# Fitting an antibody to Spore-associated protein A

How do you bind a surface that is both greasy and charged? This site on Spore-associated protein A, from Luteipulveratus mongoliensis, mixes aromatic rings with acidic and basic side chains across its strands and loops. Covering a ring can pay off, but covering a charge strips away water, and the binder needs to offer something in return.

Our binder is an antibody Fv, made of a heavy (VH) and a light (VL) variable domain. Every complex here is a computed model, and every binding outcome is a prediction, not a measurement.

Target sequence: MGVLQPAEAHTASEAIAAGCGSGFKTVTDGHRAVTTPTGAKWGDVYLTYNASTRENCVVTVKTSYHGTASKTLARIAIEGESSFHQDWKAYEHFAAIKVKAGGKCVAYWADIAAPTGTAHAAGGRWDFANCG

Starting design: VH: QVQLQQPGAELVKPGASVKLSCKASGYPFRDVPMNWVKQRPGQGLEWIGNIQPHYGNTHYNEKFKNKATLTVDTSSSTAYMQLSSLTSDDSAVYYCANYSVVLDYWGQGTLVTVSA VL: DIVMTQAAPSVPVTPGESVSISCRSSKSLLGSDGRNKLYWFLQRPGQSPQLLIYRGSRRFSGVPDRFSGSGSGTAFTLRISRVEAEDVGVYYCLQNVNNLNTFGAGTKLELK

Folding the sequences together gives this model.
């Protein structure tokens, strides 16, 4: 029985493929660090687009607490809708939300809670852009 | 159901300070900036400033930067505005509000009356 | 230091008429993303303000289509077609450039 090493966090490509599927690529201005109030980075959030399906997908990838379940948020707002779309559940690796938003402007956001639930990291772009 | 709950009134003495509260529920408090807006009786709206609750960063109208201090308590989803060195010119209704491309919610306002 | 000007303090109207309310800014409200950082709010008597228009021309969710916004840069117009009695109140423009906000002085819509 060897010593188990911590698994590396998912790469952006791995998390996008697993959470969104094939054909999704990060858009311009589609990447933010997910940081605590003091600036510590706990992960990354990606806004992606599939031109063939005209879908957007937001993926929040954990690096801190990777492999330990904690509440993880991927959220997208579509201009013209009165509510958000989100995936907000306890995950070990990543959260993802996929919506049909081609031709519409979107906003995206992420959150990673500590496993104890007292601290959070967040990031994203909470303003509409990426309207193609 | 989104709510921004503010106390209805505060009676305070000149020269004192007051800390106004705005308790939020029904939306992701940490993600959305909170704005504070002043309205004297029969007058227009004045923007005081805002705070991003997760990061704690603030922006102030220059007129109010030595009058108002904005803070949050993310554990209770409550935003605060402290008004210092109160004078009769500070007698007004004070609103907390979030307004953005997907949100538009306002508290009912707190009437602050500065009276000896 | 953007100054917002609503030149008309009040506009009288008869129900069913159309009316326009103007707002001008001392500097362009176009952000680096090419979008106007301009809001319109209505405050009905005894109520908190409510958002009508964002980005100069986009209706907020649930706002009737008789409300429309136009203009760009430094000059903006709110148009209300077929005014109803419930449209009475004070209309404010607001700029939101670089995370700073400034309200106009307001334009009161009054029944004749």
């Amino acid at each position: 029985m060897g010593v188990l090493q911590p698994a590396e966090a998912h790469t952006a490509s791995e998390a996008i493929a697993a959470g969104c599927g094939s054909g999704f690529k990060t858009v311009t201005d589609g990447h933010r660090a997910v940081t605590t109030p003091t600036g510590a980075k706990w992960g990354d959030v990606y806004l992606t687009y599939n031109a063939s399906t005209r879908e957007n997908c937001v993926v929040t990838v954990k690096t801190s607490y990777h492999g330990t379940a904690s509440k993880t948020l991927a959220r997208i707002a579509i201009e013209g809708e009165s509510s958000f779309h989100q995936d907000w559940k306890a995950y070990e690796h990543f959260a993802a939300i996929k919506v049909k938003a081609g031709g519409k402007c979107v906003a995206y956001w992420a959150d990673i809670a500590a496993p104890t639930g007292t601290a959070h990291a967040a990031g994203g772009r909470w303003d509409f852009a990426n309207c193609g | 159901q989104v709510q921004l709950q503010q106390p209805g009134a505060e009676l305070v003495k000149p020269g004192a300070s007051v800390k106004l509260s705005c308790k939020a529920s029904g939306y992701p408090f940490r993600d959305v900036p909170m704005n504070w807006v002043k309205q004297r009786p029969g007058q227009g709206l004045e923007w005081i400033g805002n705070i991003q609750p997760h990061y704690g960063n603030t922006h102030y109208n220059e007129k109010f930067k030595n009058k108002a201090t904005l803070t949050v308590d993310t554990s209770s989803s409550t935003a605060y505005m402290q008004l210092s060195s109160l004078t009769s010119d500070d007698s007004a209704v004070y609103y907390c509000a979030n307004y953005s491309v997907v949100l538009d919610y306002w508290g009912q306002g707190t009437l602050v009356t500065v009276s000896a | 230091d953007i100054v917002m000007t609503q030149a008309a303090p009040s506009v009288p109207v008869t129900p069913g008429e159309s009316v326009s309310i103007s707002c001008r800014s001392s500097k362009s409200l176009l952000g680096s993303d090419g979008r106007n950082k301009l809001y319109w709010f209505l405050q009905r008597p005894g109520q908190s303000p409510q958002l009508l228009i964002y980005r100069g021309s986009r209706r907020f969710s649930g706002v009737p289509d008789r409300f429309s916004g136009s203009g760009s840069g430094t000059a903006f117009t709110l148009r209300i077609s077929r005014v109803e009695a419930e449209d009475v109140g004070v209309y404010y423009c607001l700029q939101n450039v670089n995370n700073l906000n400034t309200f106009g002085a307001g334009t009161k819509l009054e029944l004749k």

Numbering runs sequentially along each chain, without a standard antibody scheme. Binder residues carry a VH or VL label, and unlabelled residues belong to the target. Each mutant is built on the best design so far and compared with it.

## VH D31E/H54K

Swapping in VH D31E/H54K is predicted to weaken binding greatly. In the starting design, VH D31 in CDR-H1 forms a salt bridge with R75 and a hydrogen bond to W109. VH H54 in CDR-H2 hydrogen-bonds to the backbone of T35 and A122 while nestling against P37, H120 and A121.

The longer replacements may not fit these spots, but the mutant cannot be placed reliably on the target, and neither swap can be blamed individually. The starting design stays.

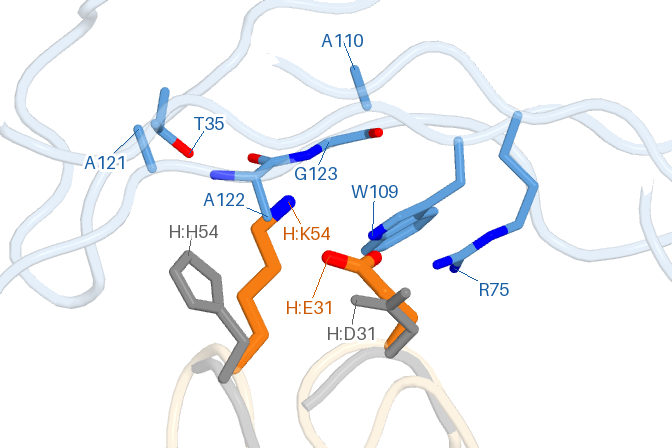
VH D31E/H54K overlaid on the earlier pose near target T35, R75, W109 and A122, with old side chains gray, new ones orange and target residues blue. Dashes in these pictures mark polar contacts in a single prediction; only those that persist from model to model count as bonds in the text.

## VH P28I/F29S

The CDR-H1 mutant VH P28I/F29S comes out ahead in the prediction. VH P28 rests on R75 and F84, whereas neither VH F29 nor either new residue keeps a lasting contact.

The neighbors respond. VH Y27 now leans on R75, and VH D31 trades its W109 hydrogen bond for one to W126, also escaping the like charge of D111. VH Y55 loses its bond to T35. The loop may be settling into a more comfortable shape, and both swaps carry forward.

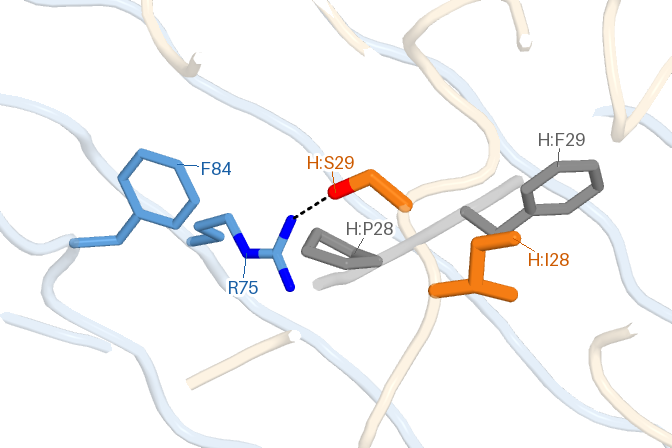
VH P28I/F29S beside target R75 and F84.

## VL R55E/S61K

In CDR-L2, VL R55E/S61K is predicted to be very harmful. VL R55 pairs with D127 and hydrogen-bonds to the F128 backbone, while VL S61 touches G80 and S82 and bonds to the E81 backbone.

The mutant has no trustworthy docked structure and is dropped. Repulsion between the new glutamate and D127 is a plausible cause, though the lysine may contribute.

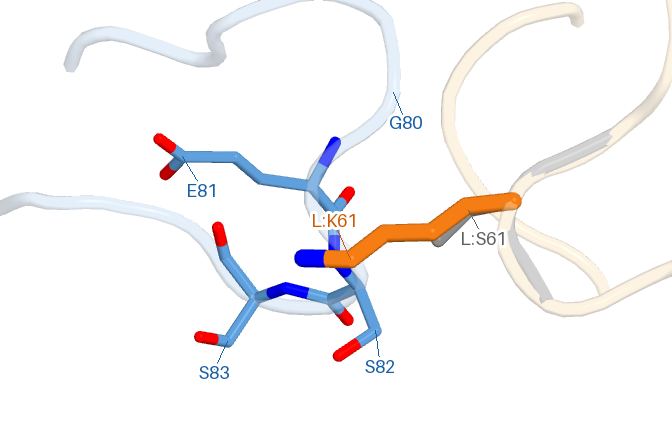
VL S61K overlaid on the earlier pose beside target G80, E81 and S82.

## VH S29Y

VH S29Y leaves predicted binding about where it was. The serine has no stable target contact at this stage, and the tyrosine only grazes R75 and W109, while VL S61 slips off S82. The ring apparently covers too little surface to matter, so serine stays.

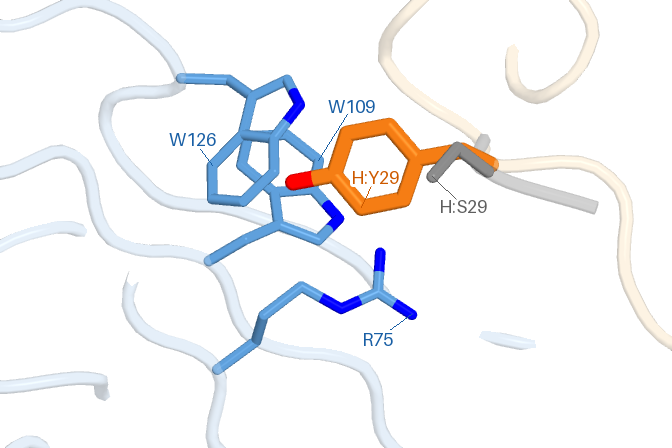
VH S29Y with target R75, W109 and W126.

## VH Y27R

With VH Y27R, the design falls far behind in the prediction. This CDR-H1 tyrosine lies against L73, R75 and W88, and arginine exchanges that packing for a hydrogen bond to H120. A positive charge probably sits poorly beside a greasy patch that already holds an arginine. The swap is discarded.

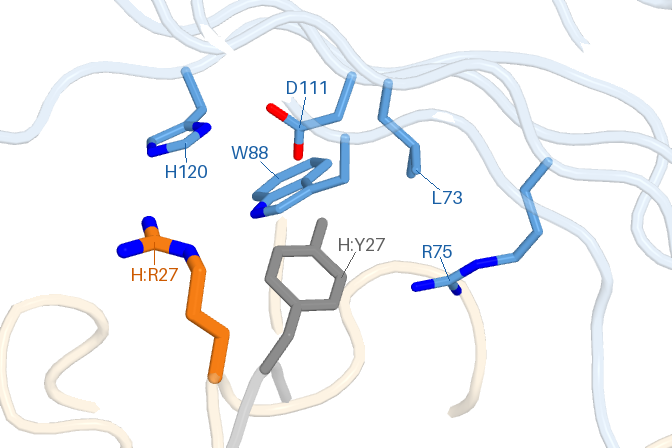
VH Y27R among target L73, R75, W88 and H120.

## VH Y27R and VL S61A

Combining VH Y27R with VL S61A is predicted to weaken binding sharply. This time the arginine touches W88, bonds to H120 and uses its backbone to bond to R75, but L73 contact is still lost. VL A61 stays against G80 and E81 without serine's hydrogen bond, and VH D31 loses its bond to W126.

Since the arginine does comparable damage alone, it is the likely culprit. Neither swap is kept.

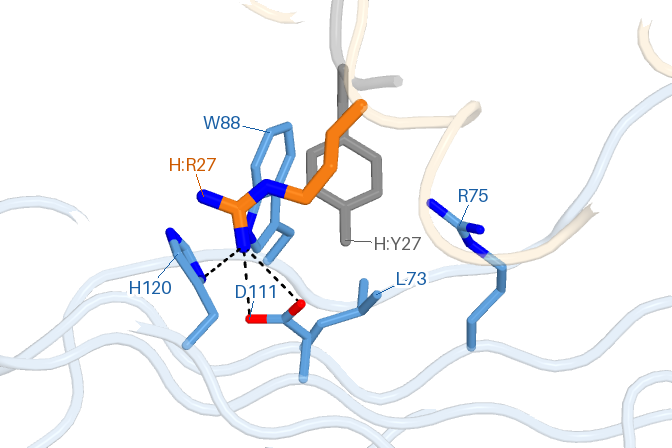
VH Y27R in the double mutant, with target L73, R75, W88 and H120.

## VH V101P

In CDR-H3, VH V101P is predicted to strengthen binding. Valine touches both D127 and F128, while proline touches only F128. The contacts alone don't explain the gain, but proline restricts the backbone and may hold the loop in a shape that suits the target. It joins the best design so far.

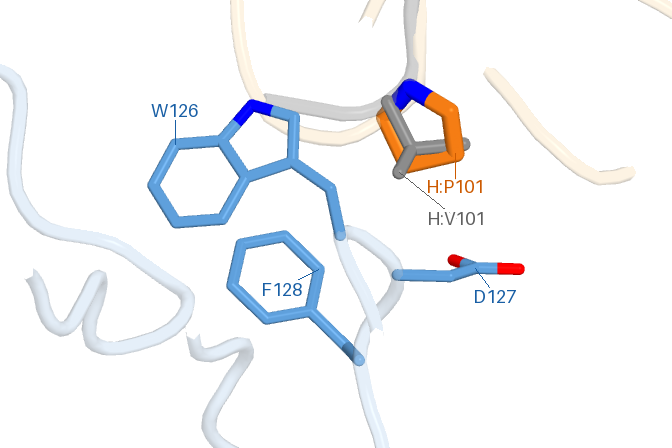
VH V101P next to target W126, D127 and F128.

## VH D31G and VL R55Y

The pairing of VH D31G and VL R55Y is predicted to be helpful. Glycine gives up aspartate's salt bridge to R75 and its packing on W109 and W126, merely brushing W109. Tyrosine replaces arginine's D127 salt bridge and F128 backbone bond by lying against D127 and hydrogen-bonding to it. VL S61 also loses touch with E81.

Salt bridges do not always repay the cost of dehydrating their charges, which may be the case here. Either swap could be responsible, and both carry forward.

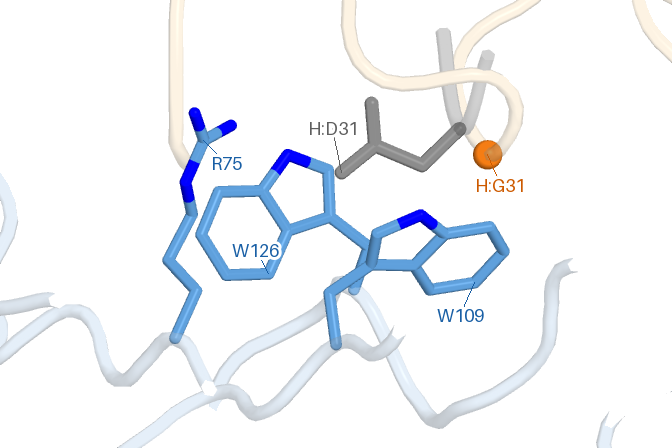
VH D31G near target R75, W109 and W126.

## VL R35M/R58N

VL R35M/R58N comes out far behind in the prediction. VL R35 in CDR-L1 forms a salt bridge with D127 and bonds to the F128 backbone, and VL R58 in CDR-L2 pairs with E79.

The neutral replacements yield no dependable binding geometry. That suggests at least one of these charge pairs matters, and both arginines stay.

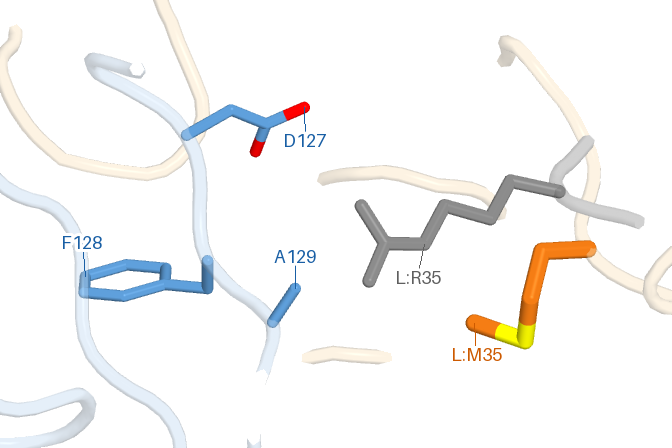
VL R35M overlaid on the earlier pose near target D127, F128 and A129.

## VH Y27T and VL S61T

Together, VH Y27T and VL S61T are predicted to be harmless, with no clear gain. VH Y27 by now rests on L73 and W88 and bonds to D111, all of which threonine gives up. VL T61 keeps serine's contacts with G80 and S82, bonds to their backbones and also touches E81.

A loss and a gain may cancel, or both may be small. The best design so far is unchanged.

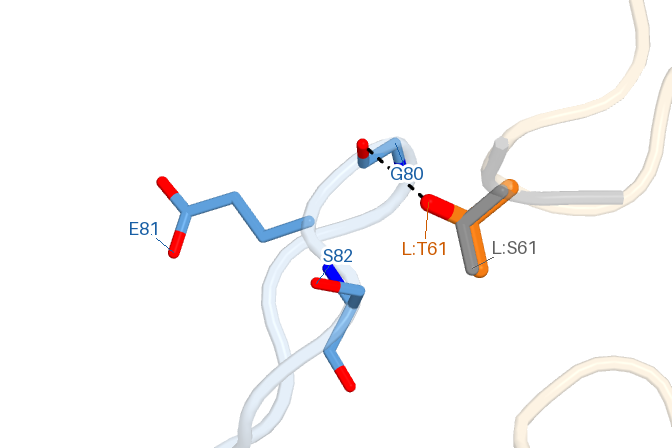
VL S61T against target G80, E81 and S82.

## VH Y27I and VL S61H

VH Y27I with VL S61H comes out about level in the prediction. Isoleucine retains only tyrosine's W88 contact, while histidine adds E81 to serine's G80 and S82 contacts. Neither is adopted.

Uncharged replacements for VH Y27 are thus tolerated in both pairings, hinting that arginine's problem is more its charge than the missing ring.

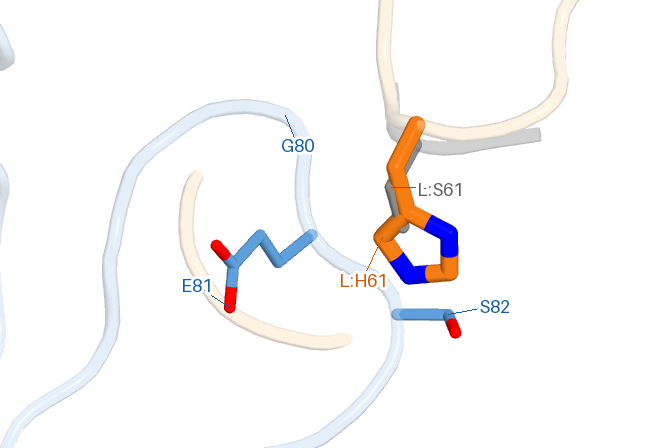
VL S61H beside target G80, E81 and S82.

## VH Y55F/L103I

Predicted binding hardly changes with VH Y55F/L103I. In CDR-H2, phenylalanine keeps tyrosine's contact with P37 but cannot hydrogen-bond to T35. In CDR-H3, isoleucine meets F84 as leucine does.

Elsewhere, VH Y27 and VH S29 reach W109 and VH S29 bonds to R75, while VH H54 loses its A122 bond and VL S61 leaves G80. The tyrosine hydroxyl looks dispensable in this setting, but the mutant is not carried forward.

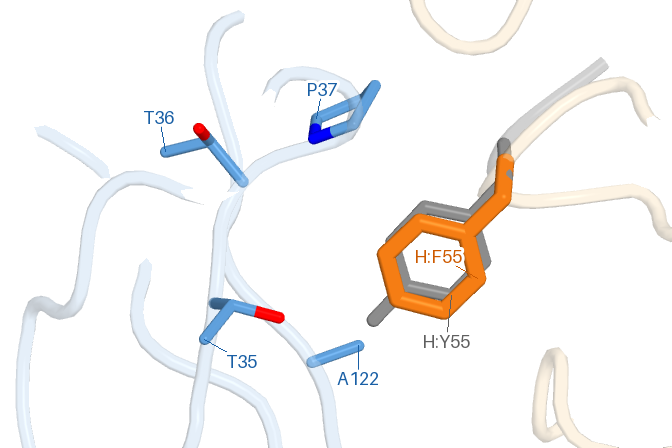
VH Y55F with target T35, T36, P37 and A122.

## VH Y55N

VH Y55N is predicted to be strongly harmful. Asparagine still touches P37 but loses the T35 hydrogen bond. Next door, VH H54 loses its own bond to the T35 backbone, along with its packing on T36 and P37.

Because the phenylalanine mutant copes without the hydroxyl, the ring seems to be what counts, perhaps as a brace for the histidine. Tyrosine stays.

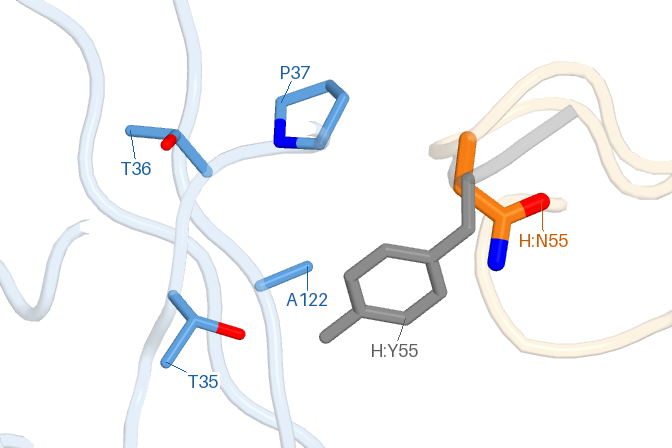
VH Y55N near target T35, T36, P37 and A122.

## VL Y54H

The framework swap VL Y54H comes out behind in the prediction. Tyrosine spans two target loops, hydrogen-bonding to E79 and lying against F128. Histidine only skims E79, probably because it is too short to do both jobs, and is set aside.

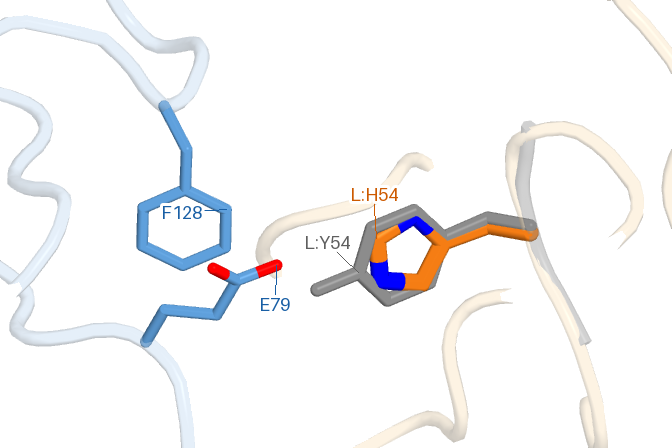
VL Y54H with target E79 and F128.

## VH R30H and VL Y55K

Making VH R30H and VL Y55K together is predicted to weaken binding. VH R30 in CDR-H1 forms a salt bridge with D111 and lies along H120 and A122, whereas histidine makes only glancing contact with W109.

VL K55 turns tyrosine's hydrogen bond to D127 into a salt bridge, but VL R35 loses its own, so the lysine may simply displace an existing partner. VH Y55 gains a bond to the A122 backbone, and VL S61 leaves G80. The blame cannot be divided, and neither swap is kept.

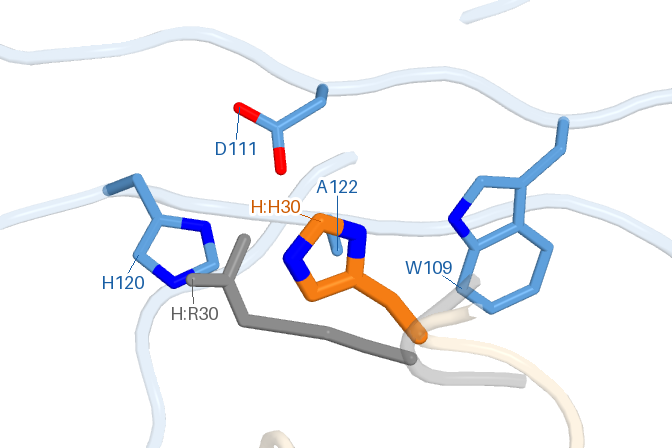
VH R30H among target W109, D111, H120 and A122.

## VH P101V and VL S61F

VH P101V plus VL S61F is predicted to be harmful. Valine again touches D127 as well as F128, and VL D33 now sits near the like charge of D127. Phenylalanine covers G80 and S82, as serine does, and adds E81.

Undoing the proline probably costs something, given its earlier benefit alone, although the bulky phenylalanine may share responsibility. The mutant is dropped.

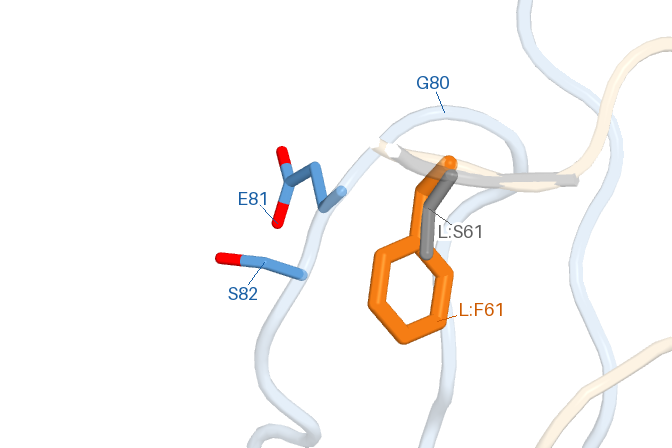
VL S61F against target G80, E81 and S82.

## VL Y54M

VL Y54M lands far behind in the prediction. Methionine touches E79 but has neither tyrosine's hydrogen bond nor its F128 contact, and VL R35 loses its hold on both D127 and the F128 backbone.

New contacts from VH V32 to W126 and from VH Y55 to the A122 backbone do not compensate. Tyrosine may help position the surrounding VL surface, and it stays.

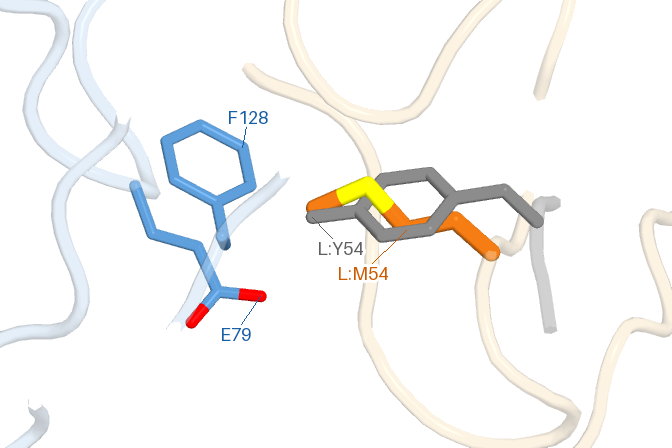
VL Y54M near target E79 and F128.

## The resulting design

The overall best carries VH P28I/F29S/D31G/V101P and VL R55Y, and is predicted to bind far better than the starting design.

Final sequence: VH: QVQLQQPGAELVKPGASVKLSCKASGYISRGVPMNWVKQRPGQGLEWIGNIQPHYGNTHYNEKFKNKATLTVDTSSSTAYMQLSSLTSDDSAVYYCANYSPVLDYWGQGTLVTVSA VL: DIVMTQAAPSVPVTPGESVSISCRSSKSLLGSDGRNKLYWFLQRPGQSPQLLIYYGSRRFSGVPDRFSGSGSGTAFTLRISRVEAEDVGVYYCLQNVNNLNTFGAGTKLELK

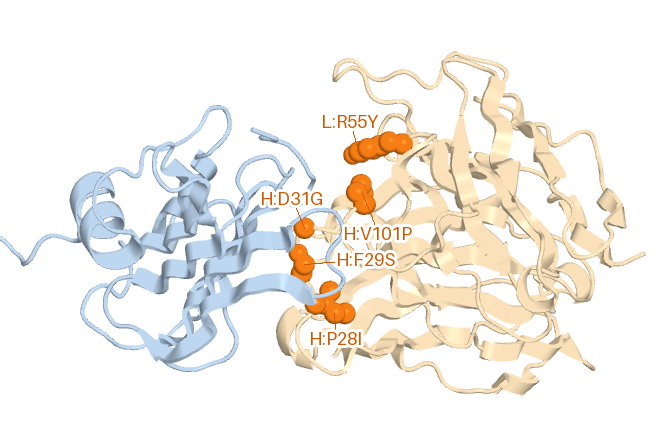
The whole final complex, with the target pale blue, the binder pale orange and side chains that differ from the start as orange spheres.

## What this target wants

Around E79, D127 and F128, the predictions favor a mix of arginines and tyrosines. VL R35 and VL R58 supply salt bridges, while VL Y55 meets D127 without a charge. VL Y54 reaches both E79 and F128, and neither histidine nor methionine stands in for it.

For CDR-H3, the models favor nonpolar side chains against the target's rings: VH P101 on F128, VH V102 on W126 and F128, and leucine or isoleucine at VH 103 on F84. In CDR-H2, they favor VH H54 bonding to the target backbone, with an aromatic neighbor at VH 55. In CDR-H1, the preferred design pairs VH R30 with D111 and has small residues at VH 29 and VH 31, although tyrosine is tolerated at VH 29.

The predictions argue against arginine at VH 27 and asparagine at VH 55. With less certainty, because the swaps come in pairs, they also disfavor an acid facing D127 and neutralizing both VL arginines at once. Extra contact at VL 61 brings no predicted net gain in the combinations tried.